# Fitting a nanobody to a DUF2007 domain

We begin with a 118-residue nanobody that has no settled way of sitting on its target, a DUF2007 domain-containing protein from Pseudomonadota. Every structure and binding outcome here is a computational prediction, and none comes from an assay.

The target sequence: MRTVYEASNSIEAHILQGFLMQEGIATQVVGAYLQGGMGELPAQGFVRLLVGEDDYERARAAIARWEAASPLP

The starting nanobody: QVQLQESGGGLVQPGGSLRLSCIASGRISSRSNFGWFRQVPGKERTFVSGISSSGGYTYYVNSVKGRFTISRDRAKNTVYLQMNSLKPEDTAVYYCAADRSSGSGEYWGQGTQVTVSS

Modelled complex:
Amino acid sequence: MRTVYEASNSIEAHILQGFLMQEGIATQVVGAYLQGGMGELPAQGFVRLLVGEDDYERARAAIARWEAASPLP
Amino acid sequence: QVQLQESGGGLVQPGGSLRLSCIASGRISSRSNFGWFRQVPGKERTFVSGISSSGGYTYYVNSVKGRFTISRDRAKNTVYLQMNSLKPEDTAVYYCAADRSSGSGEYWGQGTQVTVSS
Repeated sequence: MRTVYEASNSIEAHILQGFLMQEGIATQVVGAYLQGGMGELPAQGFVRLLVGEDDYERARAAIARWEAASPLP
Repeated sequence: QVQLQESGGGLVQPGGSLRLSCIASGRISSRSNFGWFRQVPGKERTFVSGISSSGGYTYYVNSVKGRFTISRDRAKNTVYLQMNSLKPEDTAVYYCAADRSSGSGEYWGQGTQVTVSS
């Protein structure tokens, strides 16, 4: 498994995981801690999306399309 | 201060339908992504469906694909989850969540109970 993307939060990570899986790319999310008690405090660090080595280039291409379709921050 | 409030949960029979609503108040950006998550007692909260900030991408886990539809009404600052063909395994507390548009922050609602039982 190889890191294909570092998301800044768990919501972005899970949405992007869903996008990749709809593209046929098995994707694992690592570092997401989904607890209701965290409130408004930001999680420290990054949430990572992992794909298999054989899927890495395809996943990077899909992420590029996803980023291009999203509004700028 | 940002607040998310879920509504629309309840008890339904297998095969039934429910529509969940998530009303956002406060400074949620038009650039925020929204998601629905659910939690079964004794298990971790898991992703169900998401909608991108642009509204152009919607995402579903395989177990709900074809049965659930996420949508967003920007004018009402509300995100919906239409749940059709409900199964007992859909029983959970459903949470609405939103990110900050360009930060690491996350916002979560209180949850709404969905129970699918005969």

Residues are numbered sequentially along each chain, not by an antibody scheme. Each step edits the best design so far, which we call the parent.

## 1. Y57M/Y59D

Two CDR2 tyrosines, neither with a defined partner, become methionine and aspartate. Predicted affinity stays about the same, so we keep the parent. Met57 rests on the target's Phe19 and Trp66, and Asp59 on its His14 and Gly18. Evidently, contacts can appear in a model without improving the design.

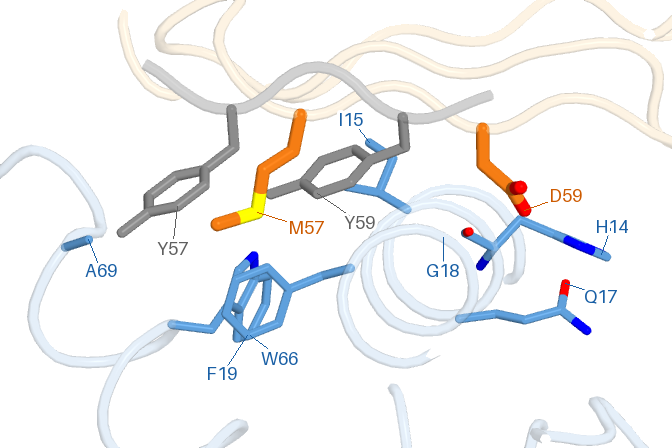
Y57M/Y59D, with old side chains in gray, new ones in orange, and target residues including His14, Gly18, Phe19 and Trp66 in blue. These views use one predicted model apiece and draw its polar contacts as dashes; some don't hold up in repeat predictions, and the text doesn't count them.

## 2. D99A/S104G

Now we trim two CDR3 side chains, an aspartate and a serine that have no assignable contacts. The variant is predicted to bind much as before, and the parent stays. Losing a negative charge and adding flexibility leaves the nanobody's placement uncertain.

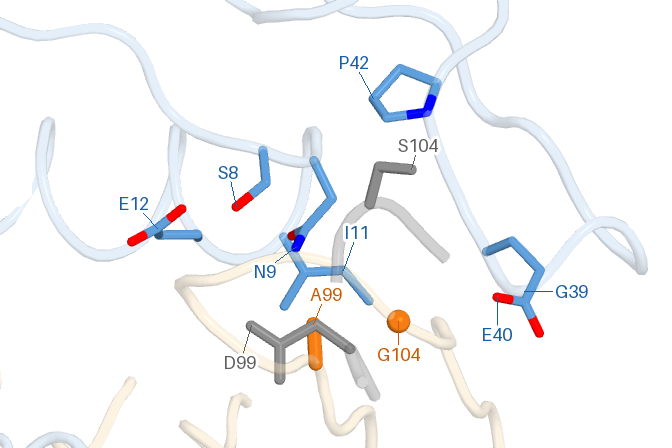
D99A/S104G near target Ser8, Asn9, Ile11 and Glu12.

## 3. R31I/S104L

Next, hydrophobic side chains replace Arg31 in CDR1 and Ser104 in CDR3, both without known partners. Predicted affinity hardly moves, and neither edit is kept. Neither new residue touches the target consistently, so there is probably little nonpolar surface buried.

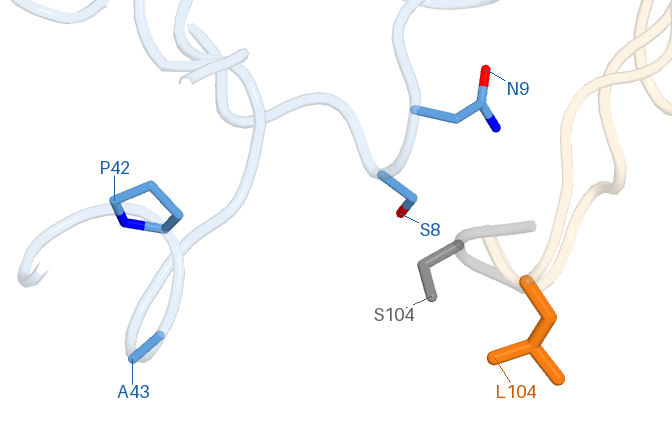
S104L with target Ser8, Asn9, Pro42 and Ala43.

## 4. D99G/S102L

In the still unplaced CDR3, Asp99 loses its side chain and Ser102 becomes leucine. Predicted binding is essentially unchanged, leaving the starting design as parent. No reliable arrangement emerges, so we have no contacts to interpret.

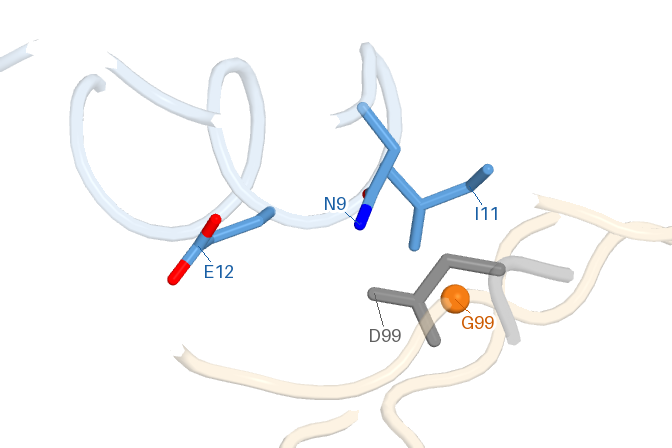
D99G with target Asn9, Ile11 and Glu12.

## 5. S101M/G105R

Two small CDR3 residues without established contacts become methionine and arginine. Predicted affinity increases, and this becomes the parent.

The nanobody now has a defined seat. Its Arg105 lies against the target's Glu40 and forms a salt bridge with it, while its Met101 finds no lasting partner. The charge pair plausibly anchors CDR3 to that target strand, although this step cannot separate the two edits.

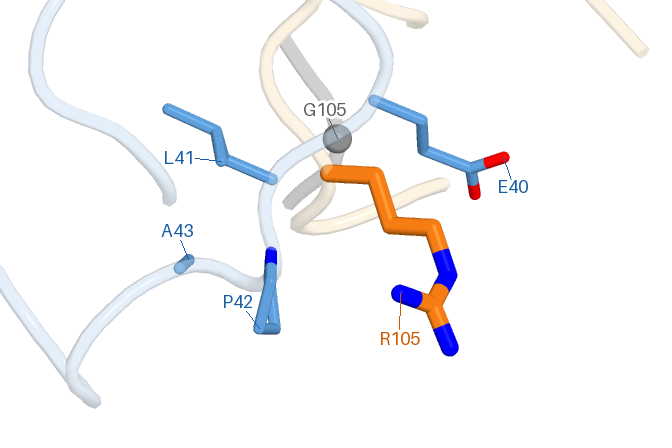
G105R beside target Glu40, Leu41, Pro42 and Ala43.

## 6. N33D/S54D/S104R/R105G

Here we add two acids and shift the arginine back one place. In the parent, Asn33 grazes target Ile11, Glu12 and Ile15, and Ser54 grazes target Ala69, Ser70 and Pro71. The binder's Ser104 shares a backbone hydrogen bond with target Ala43, and its Arg105 holds the salt bridge.

The variant is predicted to bind worse and is dropped. It has no dependable placement, which suggests that an arginine next door cannot replace Arg105, though the added acids may also hurt.

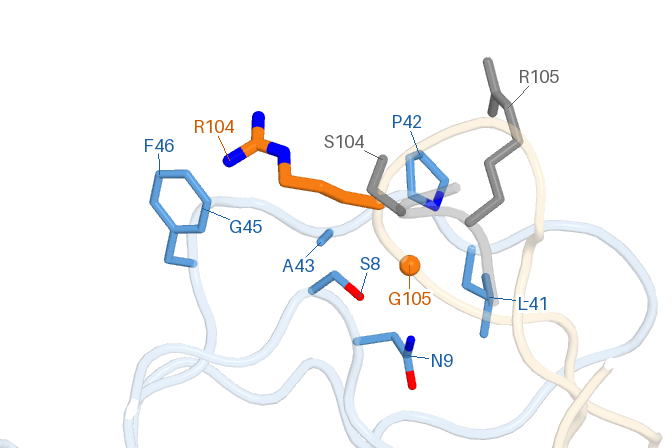
S104R/R105G with target Ser8, Asn9, Ala43 and Phe46.

## 7. D99A/R105G

These edits remove the binder's Asp99, which packs against and hydrogen-bonds to target Asn9, and its Arg105, the partner of target Glu40. Predicted affinity decreases, so the parent stands. The docking again becomes uncertain. Losing the salt bridge is a likely cause, but losing the aspartate's bond could contribute.

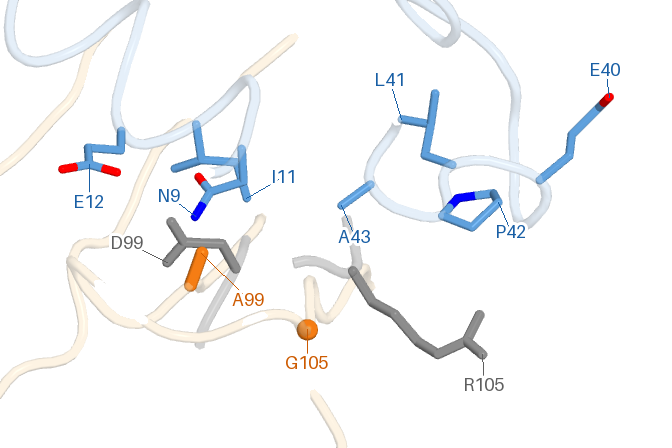
D99A/R105G with target Asn9, Ile11, Glu12 and Glu40.

## 8. N33S/R105I

The binder's Asn33, lightly touching the target helix around Ile15, becomes serine, and the arginine paired with target Glu40 becomes isoleucine. Predicted affinity decreases sharply, and we discard both edits.

No clear binding position survives. Isoleucine offers bulk but no charge to complement a glutamate. Each variant that removes the binder's Arg105 has lost its seat, which points to that residue, though it never changes alone.

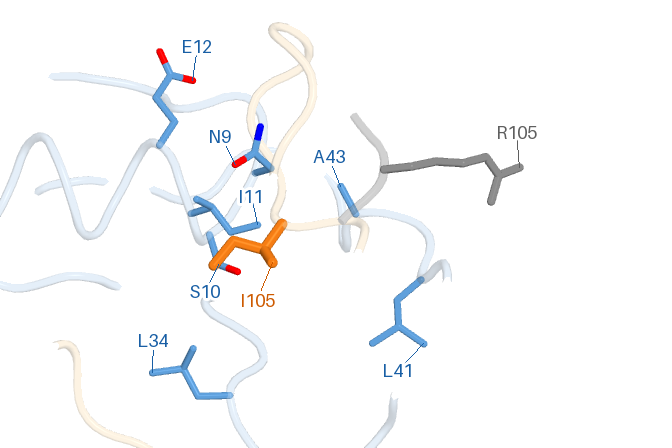
R105I, with the variant laid onto the earlier design's pose, near target Asn9, Ile11, Leu41 and Ala43.

## 9. G50T/Y59H

Back in CDR2, we change Gly50, which just reaches target Ile15, and Tyr59, which lies on target Ile15, Gly18 and Phe19. This design is predicted to bind better, and both edits carry forward.

Thr50 now packs against target Ile15, while His59 sits on target His14, Gln17 and Gly18 and hydrogen-bonds to that glutamine. The gain may come from filling space beside a hydrophobic side chain while satisfying a polar one. Other binder contacts shift too: Ser52 meets target Ile15, Phe37 moves from target Leu34 to Tyr33, and Arg45 releases target Leu34 and Gly37.

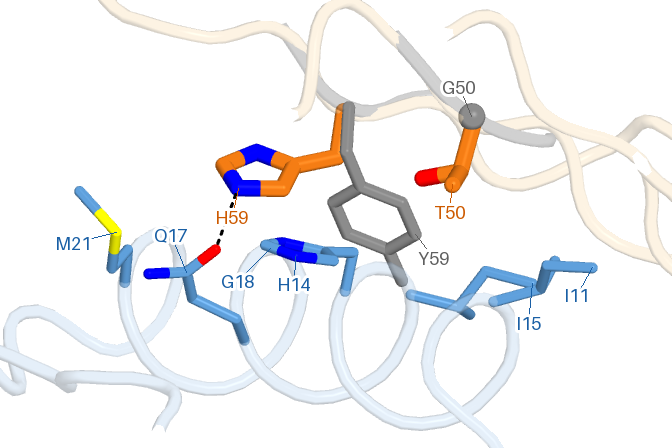
G50T/Y59H, with the old binder laid onto the new pose, beside target His14, Ile15, Gln17 and Gly18.

## 10. N33D/S104R

The binder's Asn33, now packed against target Ile15, becomes aspartate. Its Ser104, skimming target Ser8 and Asn9, becomes arginine. The pair is predicted to bind far worse and is set aside.

Asp33 still rests on target Ile15, and Arg104 only brushes target Ser8, Pro42 and Ala43, so the contacts alone do not explain the loss. One possibility is the cost of placing a negative charge against a hydrophobic residue, near the target's acidic Glu12.

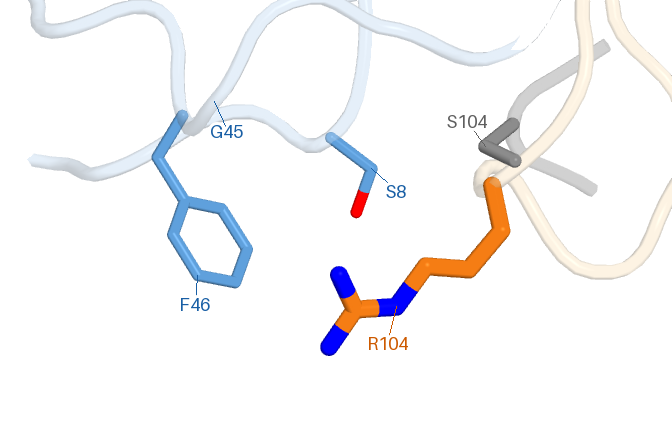
S104R with target Ser8, Gly45 and Phe46.

## 11. S102G/S104R

We try that arginine again, this time with glycine at binder position 102. Both outgoing serines lightly touch target Ser8, and Ser104 also reaches target Asn9. Predicted affinity holds about level, and the parent is retained.

The Gly102 backbone hydrogen-bonds to target Ser8, and Arg104 leans on target Phe46. Since the arginine is tolerated here, N33D looks the likelier cause of the previous loss.

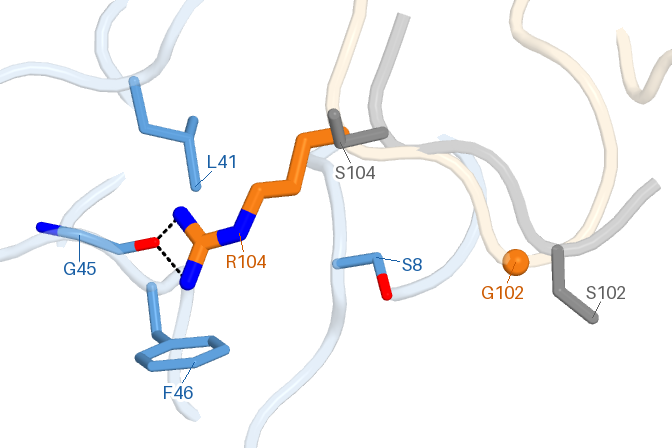
S102G/S104R with target Ser8, Leu41, Gly45 and Phe46.

## 12. F34Y/S102E/S104G/E106D

Three of these binder residues make only glancing contact: Phe34 with target Ile11, and the serines around target Ser8. The fourth, Glu106, packs against target Asn9 and hydrogen-bonds to both the side chain and backbone of target Ser10.

We see a large decrease in predicted affinity and keep the parent. The variant has no well-defined position. Aspartate preserves glutamate's charge but is one carbon shorter, so it may fail to reach the target serine. With four edits, that remains a guess.

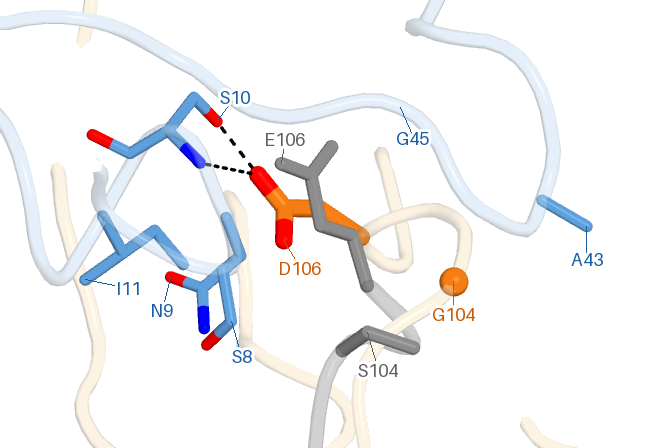
S104G/E106D with target Ser8, Asn9, Ser10 and Ile11.

## 13. Y57F/D99G/M101R/S104R

In the parent, Tyr57 rests on target Phe19, Asp99 bonds to target Asn9, Met101 has no regular partner, and Ser104 skims target Ser8 and Asn9. With all four replaced, predicted affinity increases, giving us a new parent.

Phe57 spreads over target Ile15, Gly18, Phe19 and Gln22. Arg101 lies along target Trp66, Glu67 and Ser70, hydrogen-bonding to the backbones of the last two. Gly99 makes little contact, but the CDR3 backbone gains bonds from Arg100, Ser102 and Arg104 to target Asn9, Glu12 and Ala43, respectively. In CDR2, Ser52 leaves target Ile15 and His59 leaves target His14.

Broader aromatic packing, a longer reach and a loop freer to settle may all help, and we cannot credit one alone.

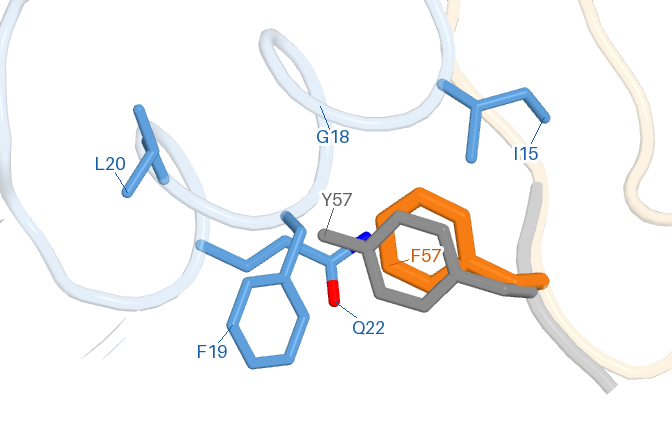
Y57F against target Ile15, Gly18, Phe19 and Gln22.

## 14. F57Y/G99F

We restore the hydroxyl on the binder's Phe57, which covers the target helix from Ile15 to Gln22, and put a ring on its Gly99, which grazes target Asn9 and Ile11. The result is predicted to bind much worse, and neither edit stays.

Phe99 presses on target Ile11 and Ile15, while Tyr57 ends up on target Leu72. The framework contacts rearrange, binder Asn33 leaves target Ile15, and binder Thr58 loses its backbone bond to target Gln22. Earlier parents accommodate Tyr57, so the likelier explanation is that the new ring at 99 pushes the nanobody out of position.

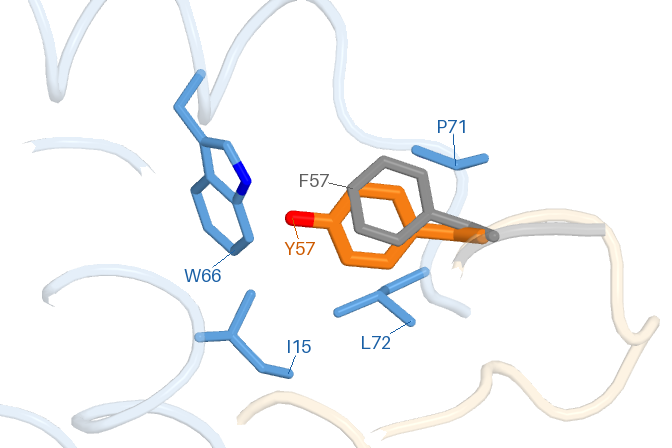
F57Y, with the old binder laid onto the new pose, near target Ile15, Trp66, Pro71 and Leu72.

## 15. R100N/E106G

The binder's Arg100, whose backbone bonds to target Asn9, becomes asparagine. Its Glu106, packed against target Asn9 and Ile11 and hydrogen-bonded to target Ser10 and Leu41, becomes glycine. Predicted affinity decreases steeply, so the parent remains.

Asn100 keeps the backbone bond, whereas Gly106 retains only faint contacts. Binder Arg101 now touches target Glu12, but binder Phe37, Thr58 and Ser102 each lose an interaction. Together with step 12, this suggests that the glutamate is an anchor, although neither step isolates it.

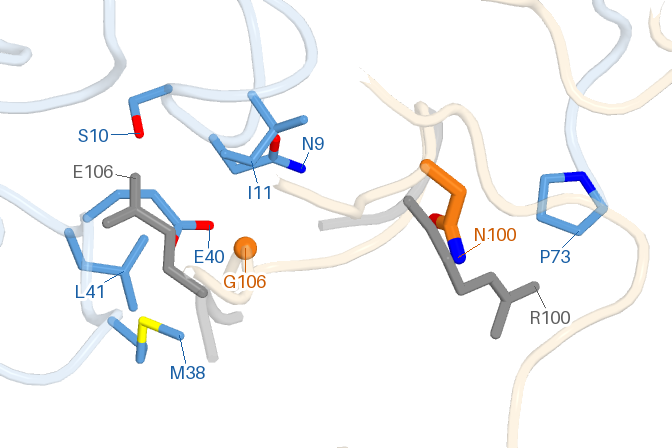
R100N/E106G with target Asn9, Ser10, Ile11 and Leu41.

## 16. A98S/S102G

In CDR3, Ala98, just touching target Ile11, gains a hydroxyl, and Ser102, bonded through its backbone to target Glu12, loses its side chain. The variant is predicted to bind better and becomes the parent.

Both positions keep their contacts, so the explanation may lie next door: the binder's Arg101 leaves target Glu67 and forms a salt bridge with target Glu12. Perhaps the two edits let the loop adjust enough to pair those charges.

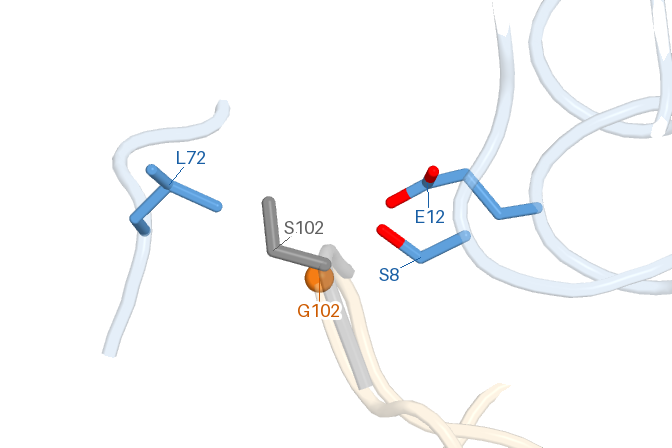
S102G with target Ser8, Glu12 and Leu72.

## What this target wants

The design from step 16 is the best overall. It carries G50T/Y57F/Y59H/A98S/D99G/S101R/S102G/S104R/G105R, has a confidently modelled interface, and is predicted to bind far better than the start.

Its sequence: QVQLQESGGGLVQPGGSLRLSCIASGRISSRSNFGWFRQVPGKERTFVSTISSSGGFTHYVNSVKGRFTISRDRAKNTVYLQMNSLKPEDTAVYYCASGRRGGRREYWGQGTQVTVSS

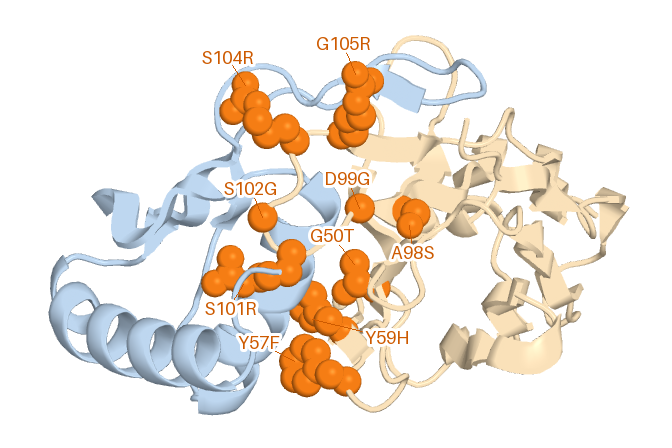
The final complex, with the target in pale blue, the binder in pale orange, and side chains that differ from the start as orange spheres.

Along the target helix from Ser10 to Gln22, the predictions favor uncharged packing. The binder's Asn33 and Thr50 meet target Ile15, its aromatic Phe57 covers target Gly18 and Phe19, and its polar His59 bonds to target Gln17. Framework Phe37 and Phe47 rest on target His14.

In CDR3, they favor long, charged side chains in specific places: arginine at 101 for target Glu12, arginine at 105 for target Glu40, and glutamate at 106 for target Ser10. The binder's Tyr107 adds a hydrogen bond to target Glu40, and its Trp108 lies on target Leu41. Much of the remaining loop binds through its backbone, and glycine suits binder positions 99 and 102 in this setting, though both edits also appear in steps that bring no gain.

The predictions argue against removing the binder's Arg105, shortening its Glu106, or giving it an acid at 33 or a bulky ring at 99. Each warning is inferred from combined edits. Overall, they favor a binder that covers the helix, pairs arginines with the target's Glu12 and Glu40, and leaves CDR3 room to lie close.